The target is a bacterial biodegradative arginine decarboxylase.

Target sequence: MGNGGTLVNTLCSFKRHYDANTPLAQVMPELVEQYPDTYANMGIHDLGDTMFAWLKENNPGARLNEAYSGLPMAEITPREAYNAIVDNNVELVSIENLPGRIAANSVIPYPPGIPMLLSGENFGDKNSPQVSYLRSLQSWDHHFPGFEHETEGTEIIDGIYHVMCVKA

Starting minibinder: MSLLDFLESQYKRKKPKLPLQDIMQFFRILSELTGLSFDEIFERVREEYREIYGEESAKKKFGNN

Backbone model:
Amino acid sequence: MGNGGTLVNTLCSFKRHYDANTPLAQVMPELVEQYPDTYANMGIHDLGDTMFAWLKENNPGARLNEAYSGLPMAEITPREAYNAIVDNNVELVSIENLPGRIAANSVIPYPPGIPMLLSGENFGDKNSPQVSYLRSLQSWDHHFPGFEHETEGTEIIDGIYHVMCVKA
Amino acid sequence: MSLLDFLESQYKRKKPKLPLQDIMQFFRILSELTGLSFDEIFERVREEYREIYGEESAKKKFGNN
Repeated sequence: MGNGGTLVNTLCSFKRHYDANTPLAQVMPELVEQYPDTYANMGIHDLGDTMFAWLKENNPGARLNEAYSGLPMAEITPREAYNAIVDNNVELVSIENLPGRIAANSVIPYPPGIPMLLSGENFGDKNSPQVSYLRSLQSWDHHFPGFEHETEGTEIIDGIYHVMCVKA
Repeated sequence: MSLLDFLESQYKRKKPKLPLQDIMQFFRILSELTGLSFDEIFERVREEYREIYGEESAKKKFGNN
């Protein structure tokens, strides 16, 4: 499995198709079937170029770094946040209403798999780097269906990110 | 950060069910974290592989680079 394992074989297949710009309908037929308006007339290299262009323009990596640079205000303890969940003293809050709210669960983007916000912490004001980063994830998900970010502690309803928060 | 190590970690954890689509997702994540294009990521992965397993093994797996 070392130098000849399944990963390496899959990377070689990816490289071959990538260099050939093989139509997505051929190499990812399920993706094209599910999202034909987005992917029907693209090759795999076209998709990579489009993704890279979006990433360069929007720079979500810098937003991610900024989201982890500050220390959110720990407003209540994790035990108090847990008690709010048990007592059903929580509600889903859409991304645009997160400023000022206290997360009931930790919010953990992947990457890096480390909490961006711990349970009991406040999202901050309208300029929150954590809220800003979540906006970038939402925007990516809209542009590239099938390649959505995974962030523990969020729920997506009609394309809008929500976080379970302690009731005001 | 070792790009090859990242890819191996993801592959071992998730075992791709839609192999090329899942690799695309891993490359997008790497591109987001590093700022590298997909071609640059592949070249870095090939170079890392060559450093570990030698040029002959890398040529057999990835071709001339």

All structures and binding effects here are computed rather than measured, and may be mistaken.

## Design 1: Lys14 and Leu33

K14S+L33R is predicted to have little effect relative to the reference, the best design so far and at this point the starting binder. Ser14 gives up a salt bridge to target Glu150. Arg33 keeps leucine's contact with target Pro111 and adds a backbone hydrogen bond there, while binder Glu32 loses its bond to target Tyr133. These changes may offset one another. The reference stays.

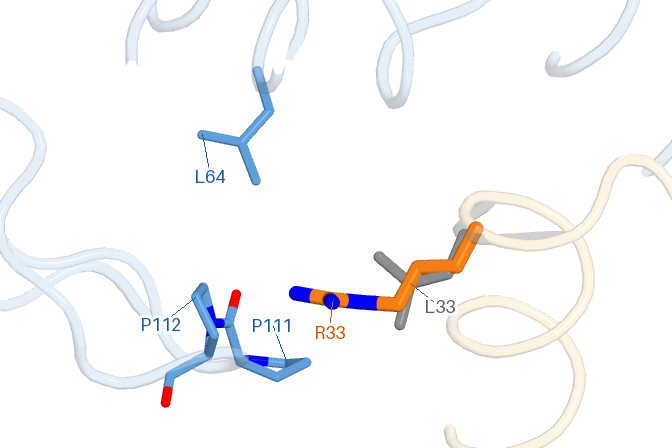
L33R near target Leu64, Pro111 and Pro112, with the old side chain gray, the new one orange and target residues blue. The close-ups each come from a single predicted structure, whose polar contacts are dashed; a bond that most other predictions lack is treated as absent in the text.

## Design 2: Asp39 and Phe62

The D39N+F62M form is expected to grip the target about as tightly as the reference. Asn39 removes a negative charge near target Asp19, but Met62 only grazes target Val8 and Cys12, where phenylalanine packed. Reduced repulsion may balance looser packing. Neither mutation is kept.

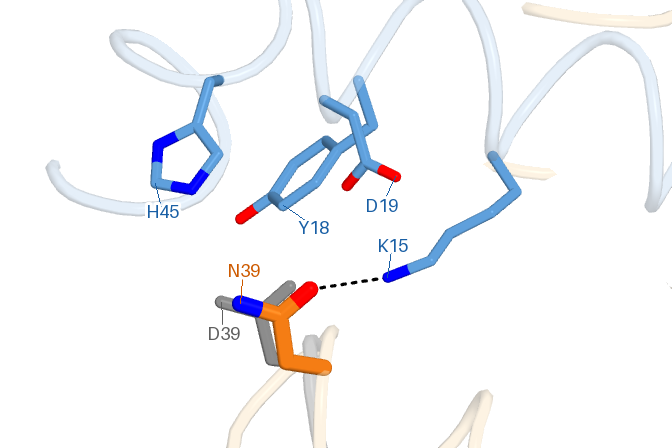
D39N beside target Lys15, Tyr18, Asp19 and His45.

## Design 3: Leu33 and Asp39

Put simply, L33Y+D39V leaves predicted binding much as before. Tyr33 still rests on target Pro111, now joined by binder Phe6, and Val39 replaces the charge near target Asp19 with packing against Tyr18. Binder Arg28 and Glu32 lose contact with target Met51 and Tyr133, respectively. The reference is unchanged.

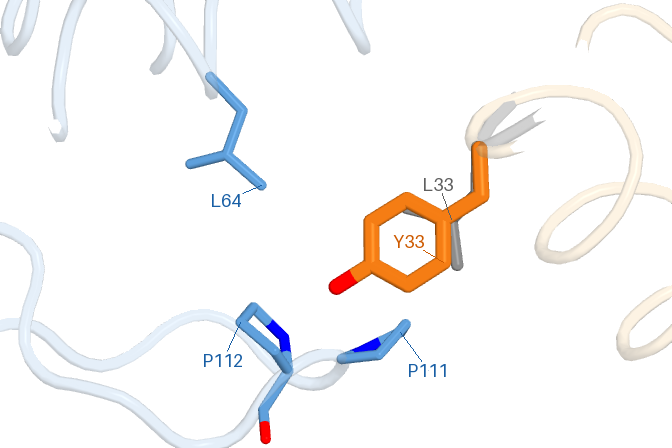
L33Y near target Leu64, Pro111 and Pro112.

## Design 4: Gln21 and Ile23

The Q21L+I23Q variant's computed affinity appears similar to the reference's. Leu21 retains target Met28 and Phe147, but loses Leu31 and cannot hydrogen-bond to the Gly146 backbone. Gln23 holds target Thr10 and Phe14 without Leu11. The remaining packing seems sufficient, though the pair is not adopted.

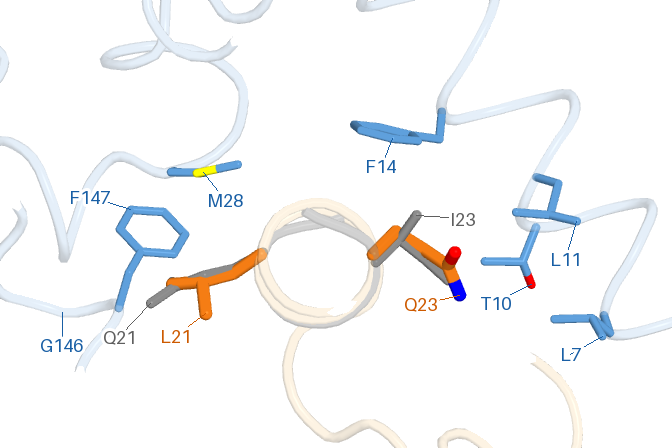
Q21L+I23Q among target Leu7, Thr10, Leu11, Phe14, Met28, Gly146 and Phe147.

## Design 5: Lys14 and Phe62

The binder is changed by K14F+F62Y, with little net effect on predicted binding. Phe14 cannot form lysine's salt bridge to target Glu150, and Tyr62 no longer settles on target Val8 and Cys12. The contacts do not explain why these losses cost so little. The reference stands.

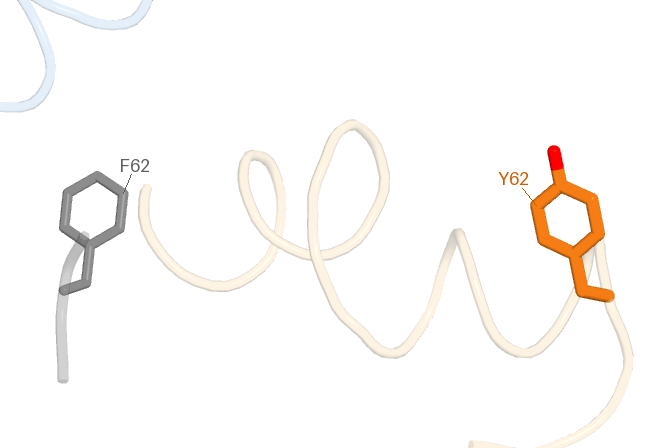
F62Y, with the old binder overlaid on the new pose and no target residue near enough to draw.

## Design 6: Gln10 and Ser37

Q10E+S37N is favorable for predicted binding. Glu10 preserves glutamine's hydrogen bond and packing with target Tyr110, and its charged carboxylate may be the stronger acceptor. Asn37, in a loop, meets target Phe52 as serine did. Elsewhere, binder Asp39 gains a salt bridge to target Lys15, and binder Tyr11 packs against target Thr10. Neither mutation can be credited alone, and both enter the new reference.

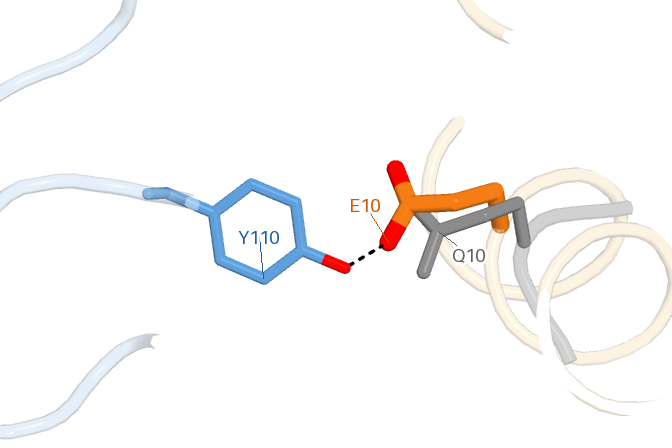
Q10E beside target Tyr110.

## Design 7: Ile23 and Tyr53

The I23R+Y53F form is predicted to grip the target far less tightly than the reference. Arg23 bonds to the backbone of target Thr10 and still touches Phe14, but loses Leu11, while binder Tyr11 loses its hold on target Thr10. Phe53 picks up target Met1. Since glutamine was tolerated at 23, arginine's charge and length may be what disturb this largely nonpolar patch. Both mutations are dropped.

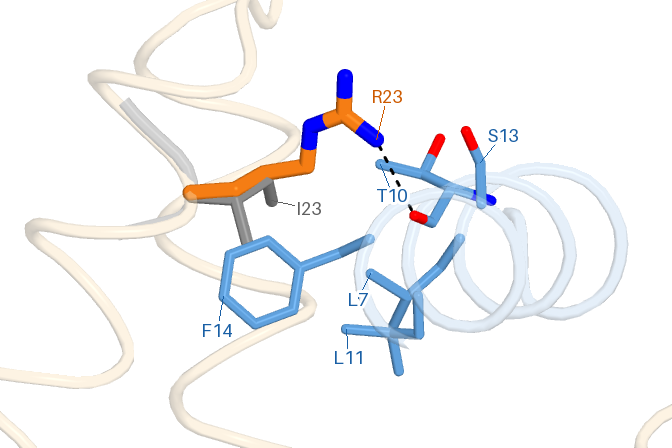
I23R among target Leu7, Thr10, Leu11, Ser13 and Phe14.

## Design 8: Leu33 and Lys61

In short, L33M+K61E should make the binder stick about as before. Met33 takes over leucine's contact with target Pro111, a site that seems to accept varied side chains. Glu61 only brushes target Val8, where lysine packed, suggesting that this contact contributes little. The reference stays.

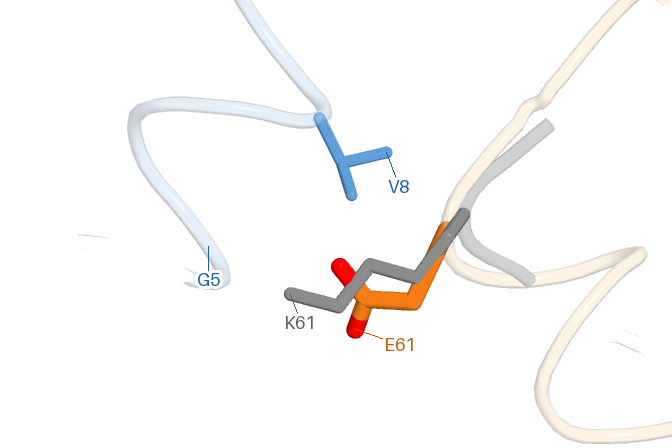
K61E near target Gly5 and Val8.

## Design 9: Tyr11 and Gln21

The modelled affinity of Y11F+Q21T seems level with the reference's. Phe11 lacks the hydroxyl that bonded to target Thr10, yet still covers target Thr6, Leu7 and Thr10, so the ring probably matters more. The shorter Thr21 retains only target Phe147. Neither change carries forward.

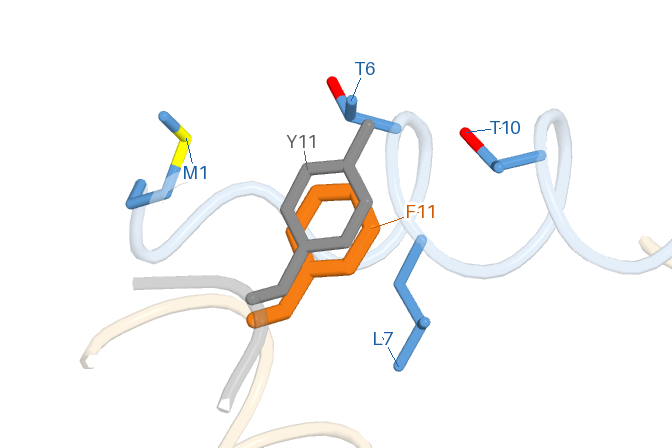
Y11F among target Met1, Thr6, Leu7 and Thr10.

## Design 10: Glu8 and Ile29

Introducing E8D+I29F brings little net change in predicted binding. The shorter Asp8 withdraws from target Met1 and Leu7, while the larger Phe29 spreads from target Pro111 onto Leu64 and Pro112. Binder Glu10 loses target Tyr110, so the added packing may only compensate for losses. The reference is retained.

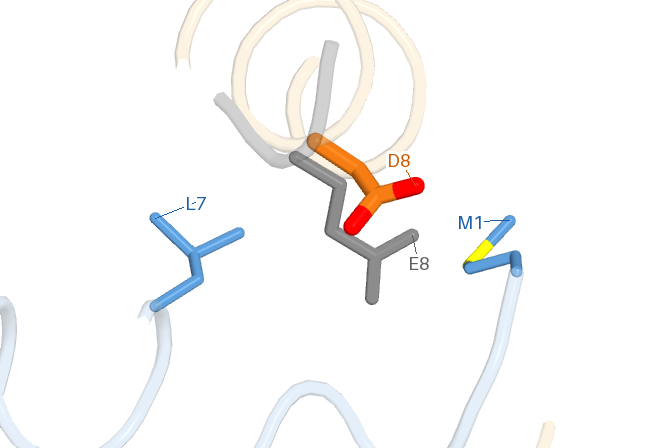
E8D near target Met1 and Leu7.

## Design 11: Asn37 and Tyr53

N37Q+Y53F has roughly no effect on computed binding. Gln37 keeps the contact with target Phe52, and Phe53 lies against target Asn3, whereas tyrosine skimmed Met1 and Gly2. The reference stays, and the tolerance of Y53F here points to I23R as the likelier problem in design 7.

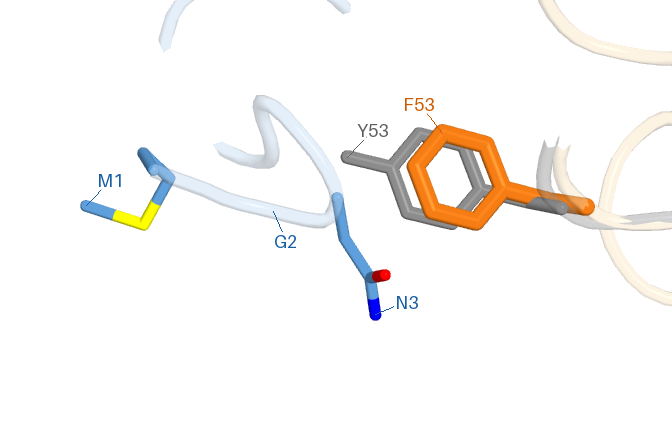
Y53F near target Met1, Gly2 and Asn3.

## Design 12: Glu8 and Leu36

The E8P+L36F form is expected to hold the target less tightly than the reference. Pro8 gives up packing on target Met1 and Leu7, while Phe36, like leucine, scarcely reaches target Phe52. Binder Glu10 loses target Tyr110, and binder Tyr11 loses target Thr6. Proline lacks the backbone hydrogen used in helical bonding and may distort the first helix. The pair is discarded.

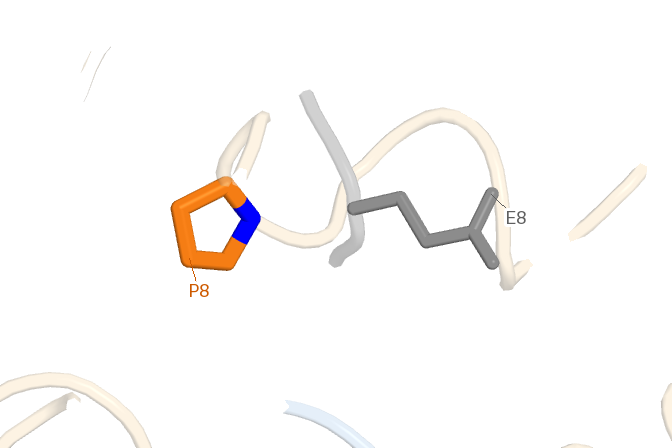
E8P, with the old binder overlaid on the new pose and no target residue near enough to draw.

## Design 13: Leu7 and Arg13

Simply put, L7M+R13F weakens predicted binding. Met7 preserves contact with target Leu7 and Leu11, but Phe13 abandons arginine's packing on target Tyr110 and its salt bridge to Glu150. Binder Lys14 also loses Glu150, and binder Tyr11 loses target Thr10. Leaving the acidic Glu150 without either partner is a plausible cause. The reference stands.

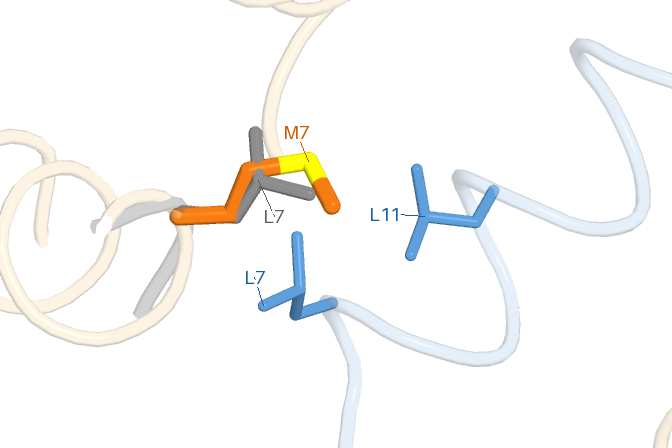
L7M against target Leu7 and Leu11.

## Design 14: Phe27 and Asn65

The F27Y+N65L variant's predicted affinity is higher than the reference's. Tyr27 keeps an aromatic ring against target Leu11 and Phe14. At the binder's C-terminus, where asparagine made no lasting contact, Leu65 packs against target Cys12, Lys15 and Arg16, and binder Asp39 also gains target Tyr18. The new terminal packing may explain the gain, though it is not tested alone. This design becomes the reference.

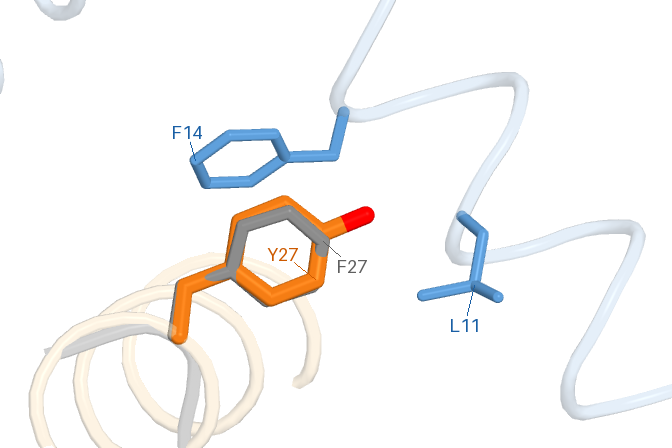
F27Y against target Leu11 and Phe14.

## Design 15: Lys61 and Phe62

The binder is altered by K61L+F62M, and predicted binding is impaired. Leu61 still meets target Val8, and Met62 still meets Val8 and Cys12. Binder Asp39 loses target Tyr18, but the contacts offer no clear explanation, especially as F62M was tolerated in design 2. Neither mutation is kept.

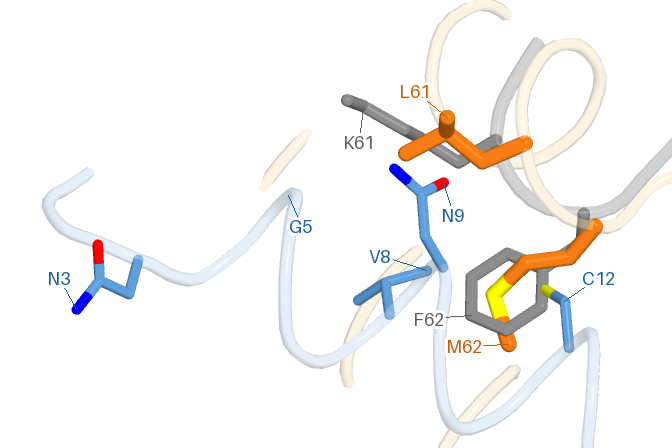
K61L+F62M near target Asn3, Gly5, Val8, Asn9 and Cys12.

## Design 16: Lys14 and Tyr27

K14M+Y27I is unfavorable for modelled binding. Met14 forfeits the salt bridge to target Glu150, and Ile27 touches target Phe14 but no longer Leu11. Because earlier designs tolerated losing Lys14, removal of the ring at 27 is the likelier cause. The reference is unchanged.

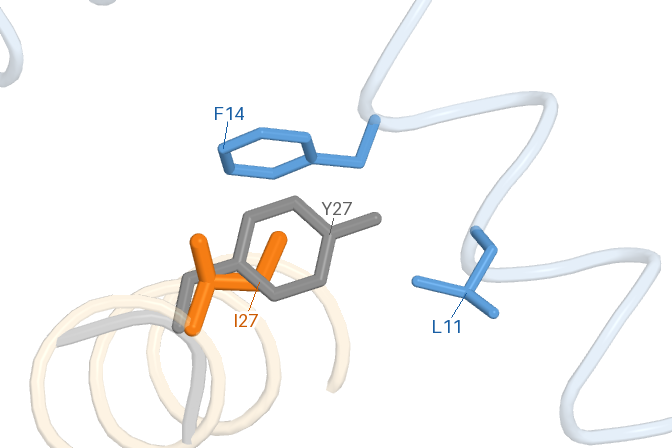
Y27I near target Leu11 and Phe14.

## Design 17: Arg28 and Glu32

The R28A+E32M form is predicted to grip about as tightly as the reference. Ala28 keeps target Trp140 but loses arginine's hydrogen bonds to His149 and the Phe147 backbone. Met32 extends glutamate's contact with target Pro60 to Leu55, Pro111 and His149, so nonpolar packing may replace the lost bonds. The reference stays.

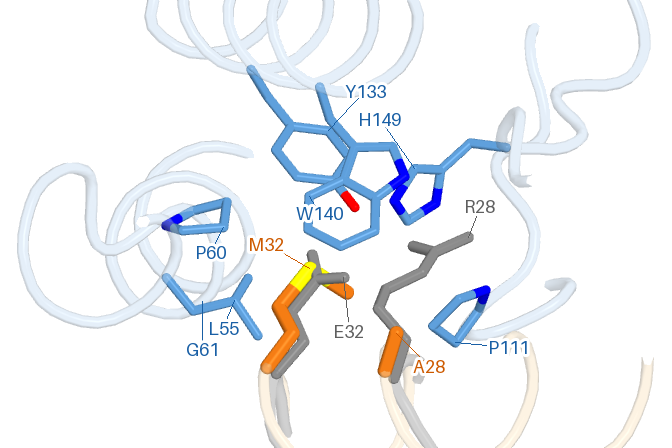
R28A+E32M among target Leu55, Pro60, Gly61, Pro111, Tyr133, Trp140 and His149.

## The resulting binder

The best design overall is design 14, which carries Q10E+F27Y+S37N+N65L. It is predicted to bind far better than the starting binder, with a confidently modelled interface.

Final sequence: MSLLDFLESEYKRKKPKLPLQDIMQFYRILSELTGLNFDEIFERVREEYREIYGEESAKKKFGNL

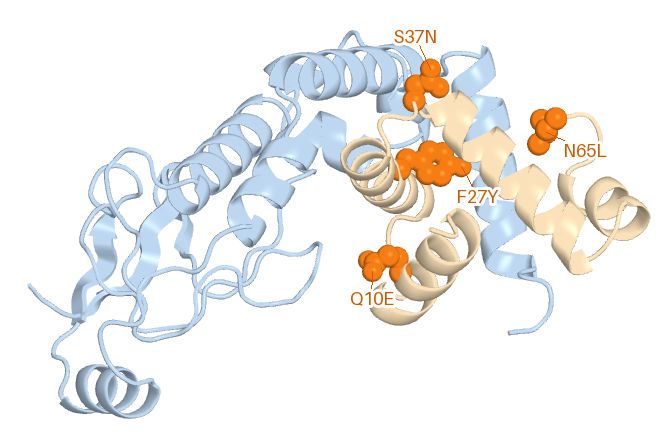
The final complex, with the target pale blue, the binder pale orange and side chains that differ from the start as orange spheres.

## What the target favors

The predictions favor nonpolar coverage of target Leu7, Leu11, Phe14 and Met51. Binder Leu7, Leu20, Ile23, Met24 and Phe38 supply it, along with aromatic rings at 11 and 27, although 20, 24 and 38 were never varied.

Around this core, they favor binder Glu10 against target Tyr110 together with Asn37 against Phe52, and a basic residue, especially Arg13, facing target Glu150. Binder Leu65, introduced with Tyr27, extends the interface over target Cys12, Lys15 and Arg16. Binder positions 21, 33 and 39 appear permissive, and 28 and 32 can jointly trade hydrogen bonds for packing.

The predictions argue most strongly against arginine at binder position 23. They also disfavor proline at 8, phenylalanine at 13, isoleucine at 27 and the K61L+F62M combination. Each single-position warning is an inference, because the mutations were made in pairs.